# Design review: a minibinder for a nucleotidyltransferase domain-containing protein

The target is a nucleotidyltransferase domain-containing protein from Candidatus Acidulodesulfobacterales.

Target sequence: MKSLKTLNLKDNEVQAITELKKRILQLYPDAAIVLFGSKARGDFNKDSDIDLLILLDAAVNSKVESNIISNALSNVYLKYPDNVFNILIKNENEWNHYKGNPFLKENINKEGIYI

Starting binder: GLTKEDLKKILEERIERFKNSIKGYQHLLQILREKIAEAEEKKEEGEEGEEEIEEEIEKLKELLEKHIEIFIIMVRRKLRKIIRLLEEIEEQ

All structures here are predicted, and the binding outcomes are computed from them rather than measured.

## 1. K9P, R17Y and R77E

The first mutant combines K9P, R17Y and R77E, and its predicted affinity falls sharply. In the starting binder, K9 on helix 1 hydrogen-bonds to the backbone of target K99. Binder R17 lies against the target's F36, N86 and L88 and pairs with its D51, while R77 on helix 2 pairs with target D49. The mutant cannot be placed reliably. Proline may distort the helix and glutamate may repel D49, but the effects cannot be separated.

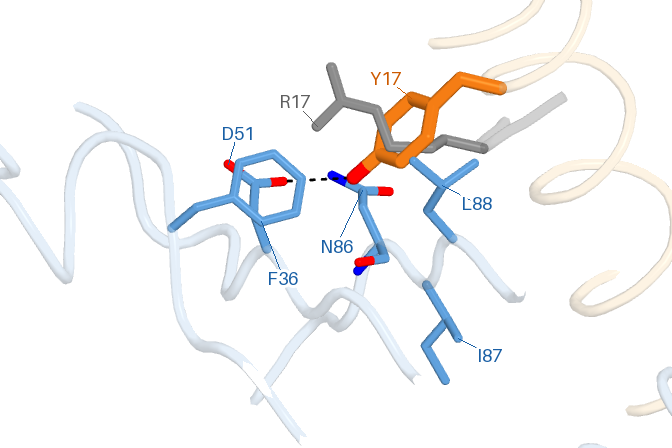
R17Y near target F36, D51, N86 and L88, with the old side chain gray, the new one orange and target residues blue. Dashes in these pictures mark polar contacts in a single prediction; only those that persist from model to model count as bonds in the text.

## 2. L2Y, E13K and M74Q

As for L2Y, E13K and M74Q, the binder is expected to bind much worse. Its L2, in the N-terminal loop, rests on target F103, and its M74 on target V84. Binder E13 hydrogen-bonds to the target's N101 and lies against L88 and L104. No dependable complex emerges. Reversing the charge at position 13 is one plausible cause, though either other mutation could contribute.

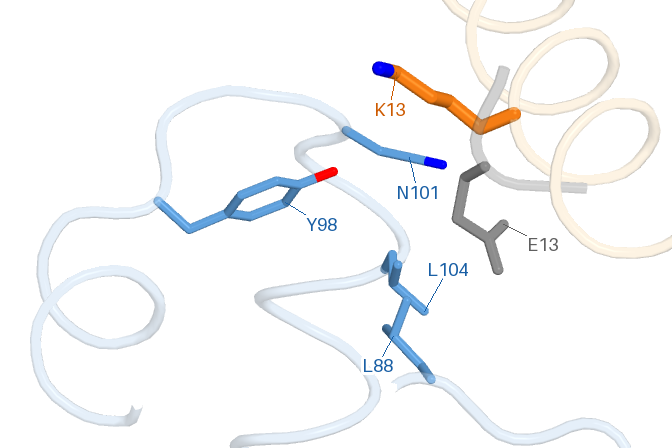
E13K beside target L88, Y98, N101 and L104.

## 3. K9L and I10Q

Our model estimates that K9L with I10Q diminishes binding. Binder K9 sits at the target's K99–G100 loop, and binder I10 covers the adjoining N101 and F103. The mutant's placement is uncertain. Leucine cannot make lysine's side-chain hydrogen bond, and glutamine is a polar partner for a phenyl ring, so either could be responsible.

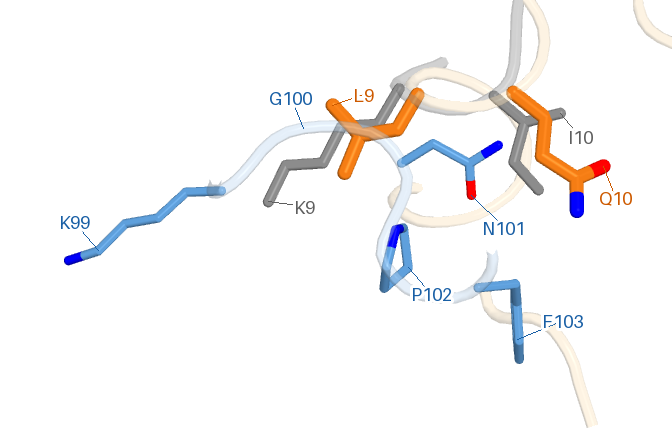
K9L and I10Q near target K99, G100, N101 and F103, with the mutant overlaid on the earlier design's pose.

## 4. E13R and K35E

By the model's reckoning, the E13R and K35E mutant is a far weaker binder than the best design so far. It has no trustworthy pose. Binder K35 only grazes target L78, whereas E13 has a hydrogen bond to target N101 to lose. Suspicion therefore falls on the long, positive arginine.

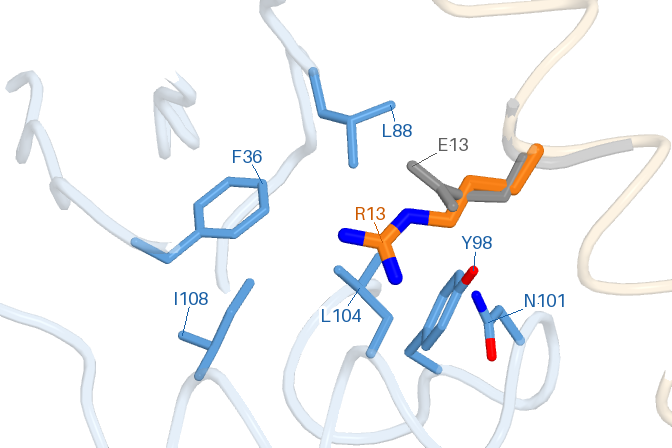
E13R near target L88, Y98, N101 and L104, with the mutant overlaid on the earlier design's pose.

## 5. L2R, I10L and E13D

According to the prediction, L2R, I10L and E13D make the binder worse at holding the target. All three positions face the target's N101–L104 stretch, and the new arrangement is unresolved. Arginine brings charge beside target F103, leucine moves the side-chain branch, and aspartate shortens the reach toward target N101. Any of these could loosen the fit.

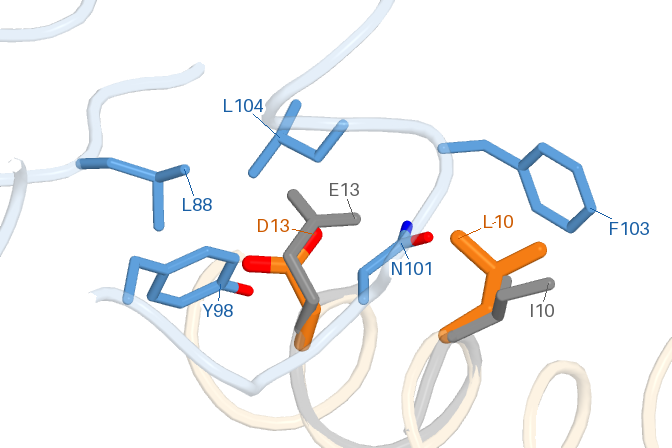
E13D and I10L near target N101, F103 and L104, with the mutant overlaid on the earlier design's pose.

## 6. Y25Q, L28E and H67Y

With Y25Q, L28E and H67Y, predicted affinity drops steeply. Binder Y25 and L28 rest on target Y77, and L28 also meets target L78. From helix 2, binder H67 hydrogen-bonds to the backbone of target Y77 and touches P81. The model cannot settle on a complex, perhaps because several partners of Y77 change at once and a charge arrives at a largely nonpolar patch.

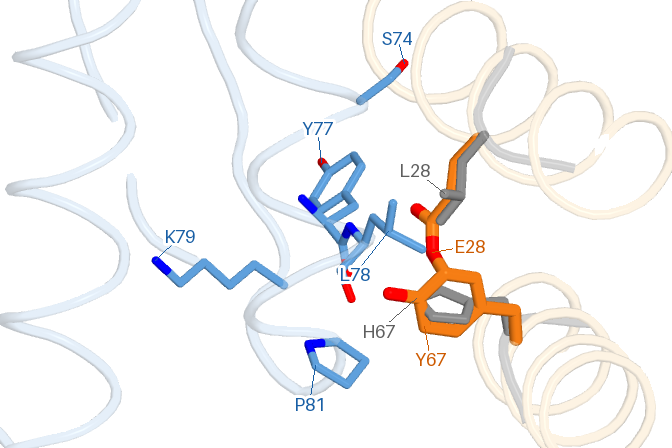
H67Y and L28E around target Y77, L78 and P81, with the mutant overlaid on the earlier design's pose.

## 7. E13R and I70L

As for E13R with I70L, the binder ends up binding much worse in the model, with no reliable placement. Binder I70 only brushes target P81, D82 and V84. Arginine at position 13 has now accompanied a large loss with different partner mutations, which suggests that it suits the site at target N101 poorly.

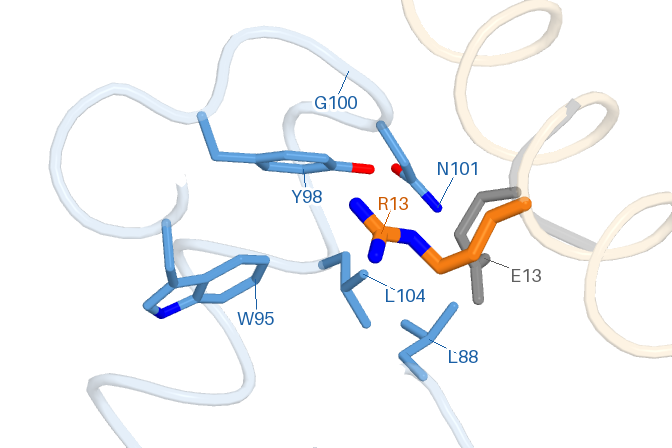
E13R near target Y98, G100, N101 and L104, with the mutant overlaid on the earlier design's pose.

## 8. E13P and L32Y

Our model estimates that E13P with L32Y weakens binding. The pose is again uncertain. Proline cannot reproduce E13's hydrogen bond to target N101 and may kink helix 1, while tyrosine adds bulk where binder L32 meets target L78. The starting binder remains the best design so far.

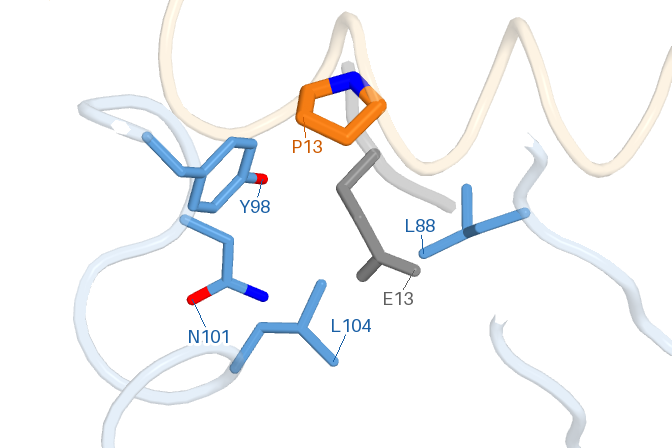
E13P near target L88, N101 and L104, with the mutant overlaid on the earlier design's pose.

## 9. N20L

By the model's reckoning, the N20L mutant is a stronger binder than the best design so far. Binder N20 hydrogen-bonds to the backbone of target I87. Leucine gives up that bond and nestles between I87, on a strand, and E65, on a target helix. Burying nonpolar surface here appears to be worth more than the bond. Binder K23 also gains a salt bridge to target E65, and binder E16 no longer sits near that like charge. N20L is carried forward.

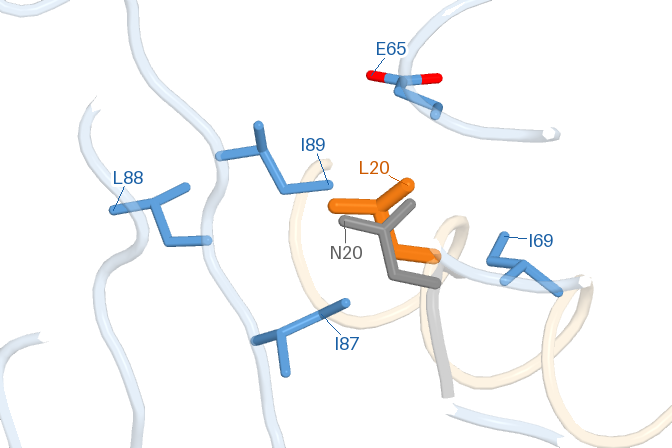
N20L among target E65, I69, I87 and I89.

## 10. L20E

According to the prediction, L20E makes the binder far worse at holding the target. Binder L20 lies against target E65 and I87, and its replacement yields no convincing complex. Glutamate would crowd an acidic residue and bury charge against a hydrophobic one, which fits the preference for leucine over asparagine.

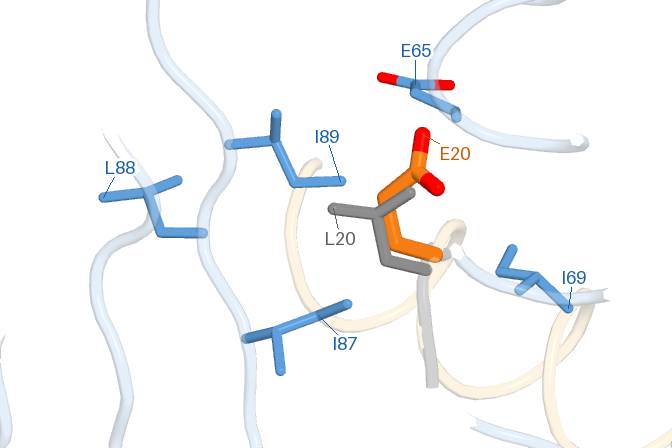
L20E near target E65, I87 and I89, with the mutant overlaid on the earlier design's pose.

## 11. L2W and K35M

With L2W and K35M, predicted affinity holds roughly steady. Tryptophan rests on target F103 as leucine does, and methionine loses K35's faint contact with target L78. Position 2 seems to have room for a large ring, without evident benefit. Neither mutation is kept.

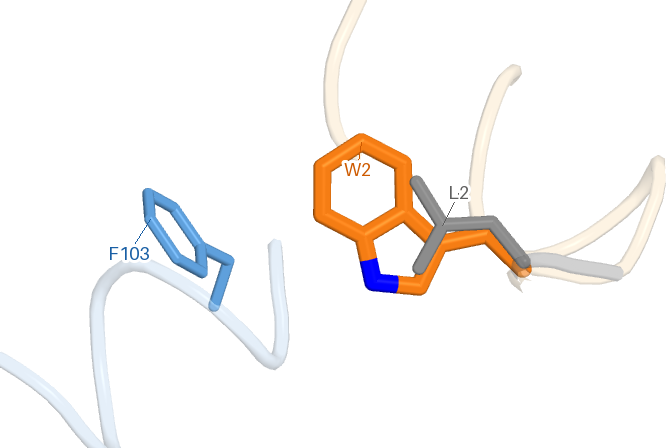
L2W beside target F103.

## 12. R17Q and L28T

As for R17Q with L28T, the binder is expected to bind about as well as before. Glutamine retains R17's contact with target L88 but loses target F36 and the salt bridge to D51. Threonine touches target Y77 and L78 as leucine does. The D51 bridge thus looks dispensable, as does a large side chain at position 28. The N20L mutant remains the best design so far.

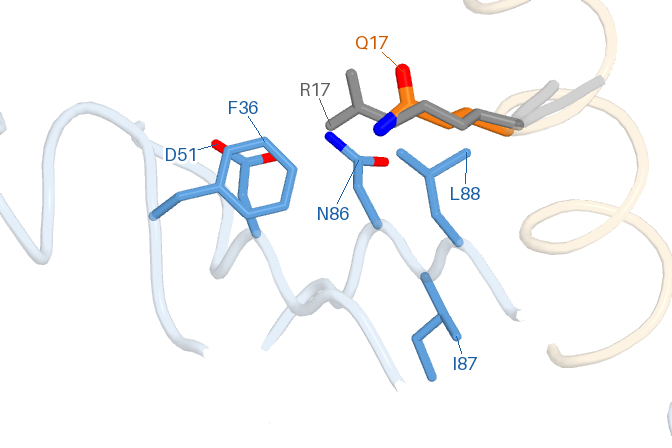
R17Q near target F36, D51, N86 and L88.

## 13. K9L, R17N and H27S

Our model estimates that K9L, R17N and H27S together boost binding greatly. Binder L9 stays on target G100 without the bond to K99. Binder N17 trades the D51 salt bridge for a hydrogen bond to target N86 and still touches L88. Binder S27 keeps histidine's hydrogen bond to target S70 but drops the contacts with I69 and S74.

Meanwhile, binder K23 gains hydrogen bonds to target S62 and S66. Smaller side chains may let helix 1 seat more closely, though no single mutation can take the credit. All three are carried forward. The presence of K9L here points to I10Q as the likelier problem in mutant 3.

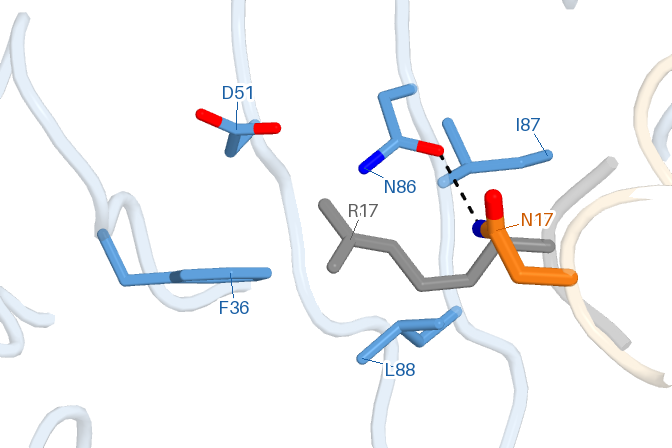
R17N near target F36, D51, N86 and L88.

## 14. I10E

By the model's reckoning, the I10E mutant is a much weaker binder than the best design so far. Glutamate still touches target N101 but loses isoleucine's contact with F103. Binder E13 also loses its bond to N101 and takes over the salt bridge to target K90 from binder E16. Isoleucine probably both covers F103 and keeps this end of helix 1 in position.

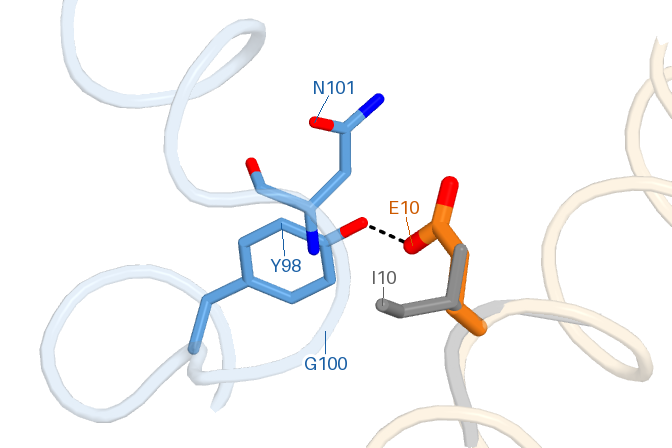
I10E near target Y98, G100 and N101, with the previous binder overlaid on the new pose.

## 15. E13D

According to the prediction, E13D leaves the binder far worse at holding the target. Aspartate keeps the charge and the hydrogen bond to target N101, but no longer reaches L104. Binder E16 ends up near the like charge of target E65, and binder K23 loses a bond to target S62. Glutamate's extra methylene seems to matter, perhaps by allowing the N101 bond without shifting the helix.

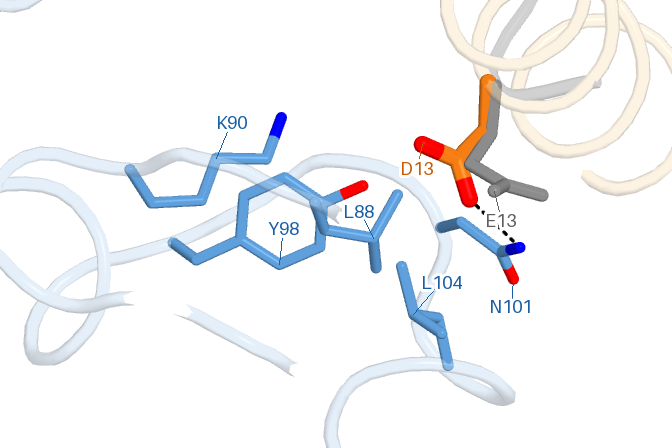
D13, the result of E13D, near target K90, N101 and L104.

## 16. I10L, E16Y and S27T

With I10L, E16Y and S27T, predicted affinity is greatly reduced. Binder L10 keeps target F103 but loses N101. Binder Y16 exchanges the salt bridge to target K90 for a hydrogen bond to E65 and packing against E65 and L88. Binder T27 touches target S70 without bonding to it. The bonds from binder E13 to target N101 and from binder K23 to target S62 also disappear. The new contacts apparently cannot compensate, though the cause cannot be pinned to one mutation.

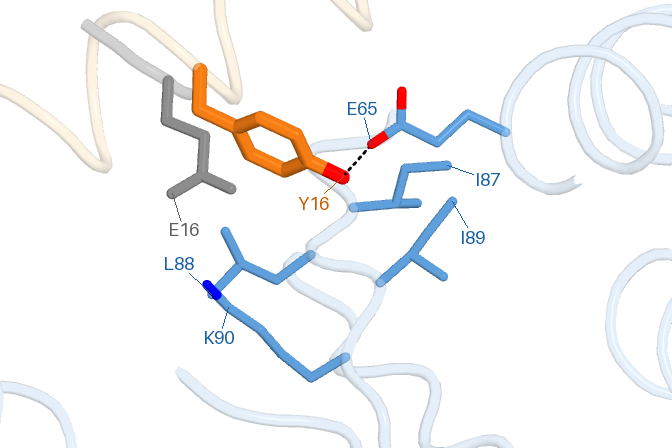
E16Y near target E65, L88 and K90.

## 17. K23A, L32F and K78E

As for K23A, L32F and K78E, the modelled binding ends up much worse, and no pose is dependable. Alanine removes binder K23's hydrogen bonds to target S62 and S66, its salt bridge to E65 and much of the side chain lying along I69. That is a likely cost. However, the mutant also enlarges binder L32 at target L78 and reverses the charge of binder K78, which bonds to target N86.

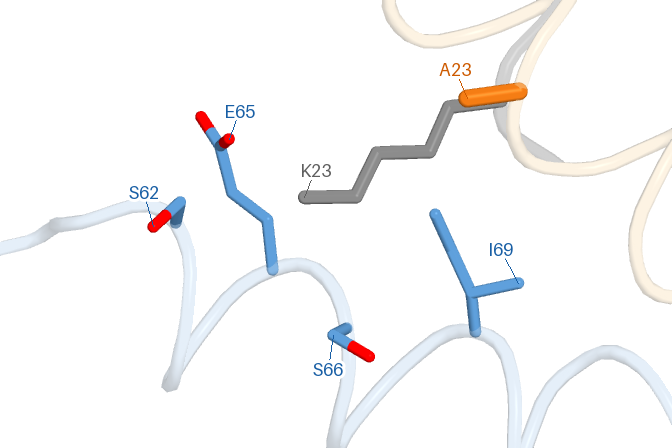
K23A facing target S62, E65, S66 and I69.

## 18. G24L and L28Q

Our model estimates that G24L with L28Q improves binding. Binder G24 hardly reaches target I69, whereas leucine packs against both I69 and L73. Binder Q28 keeps only Y77 of leucine's target partners S74, Y77 and L78. Nearby, binder I31 meets target L78, binder L32 moves onto Y77 as Y25 leaves it, and binder S27 bonds to target S74.

Filling the space above glycine with a hydrophobic, helix-favoring residue is a plausible explanation, although neither mutation is tested alone. Both are carried forward.

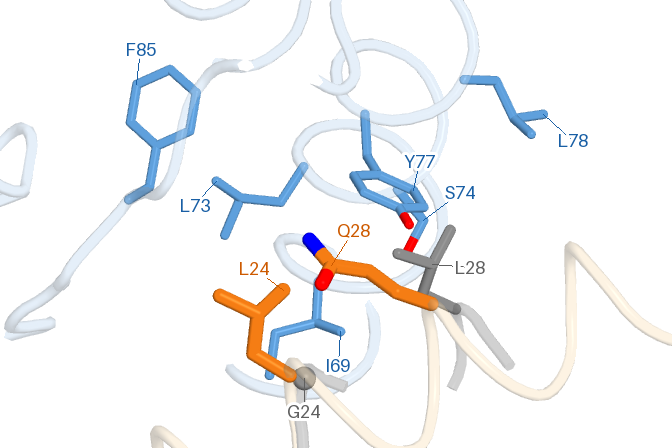
L28Q and G24L along target I69, L73, S74, Y77 and L78.

## 19. K66F

By the model's reckoning, the K66F mutant is a far weaker binder than the best design so far. On helix 2, binder K66 forms a salt bridge with target D82, while phenylalanine only skims P81 and D82. Binder L32 and L63 also lose contact with target Y77. This acidic loop appears to need a charged partner and to offer little to an aromatic ring.

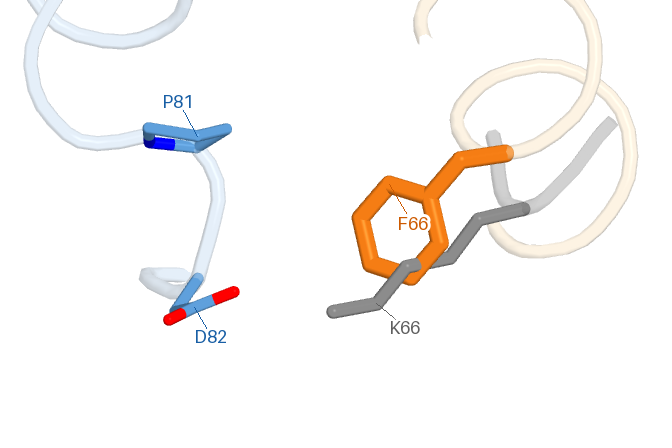
K66F beside target P81 and D82.

## What the target wants

The best design overall is mutant 18, which carries K9L, R17N, N20L, G24L, H27S and L28Q. It is predicted to bind far better than the starting binder, with a confidently modelled interface.

Final binder: GLTKEDLKLILEERIENFKLSIKLYQSQLQILREKIAEAEEKKEEGEEGEEEIEEEIEKLKELLEKHIEIFIIMVRRKLRKIIRLLEEIEEQ

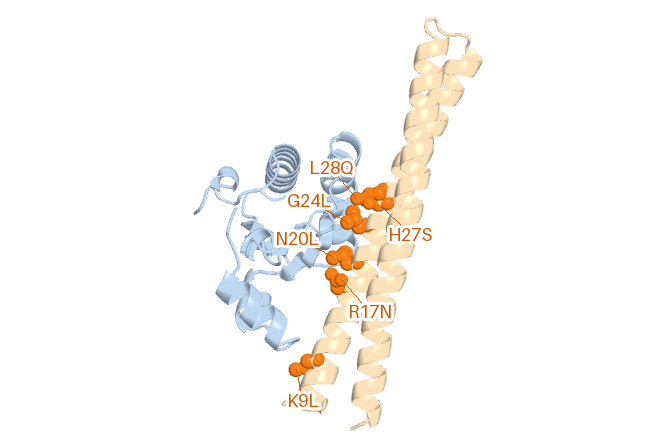
The final complex, with the target pale blue, the binder pale orange and side chains that differ from the start as orange spheres.

The predictions favor hydrophobic side chains along binder helix 1: I10 against target N101 and F103, L20 against target E65, I87 and I89, and L24 against target I69 and L73. Positions 10 and 20 are each supported by single mutations, while L24 is tested only alongside Q28.

They also favor polar residues of suitable length and charge. Single mutations support binder E13, which reaches target N101 and L104, and binder K66, which pairs with target D82. Combined mutations suggest keeping binder K23 at target S62, E65 and S66, and binder E16 at target K90. They also favor the compact N17 and S27, which bond to target N86 and S74 respectively. Binder positions 2, 28 and 35 appear more tolerant.

The predictions argue against acidic residues at binder positions 10 and 20, against shortening E13 or reversing its charge, and against replacing K66 with an aromatic ring.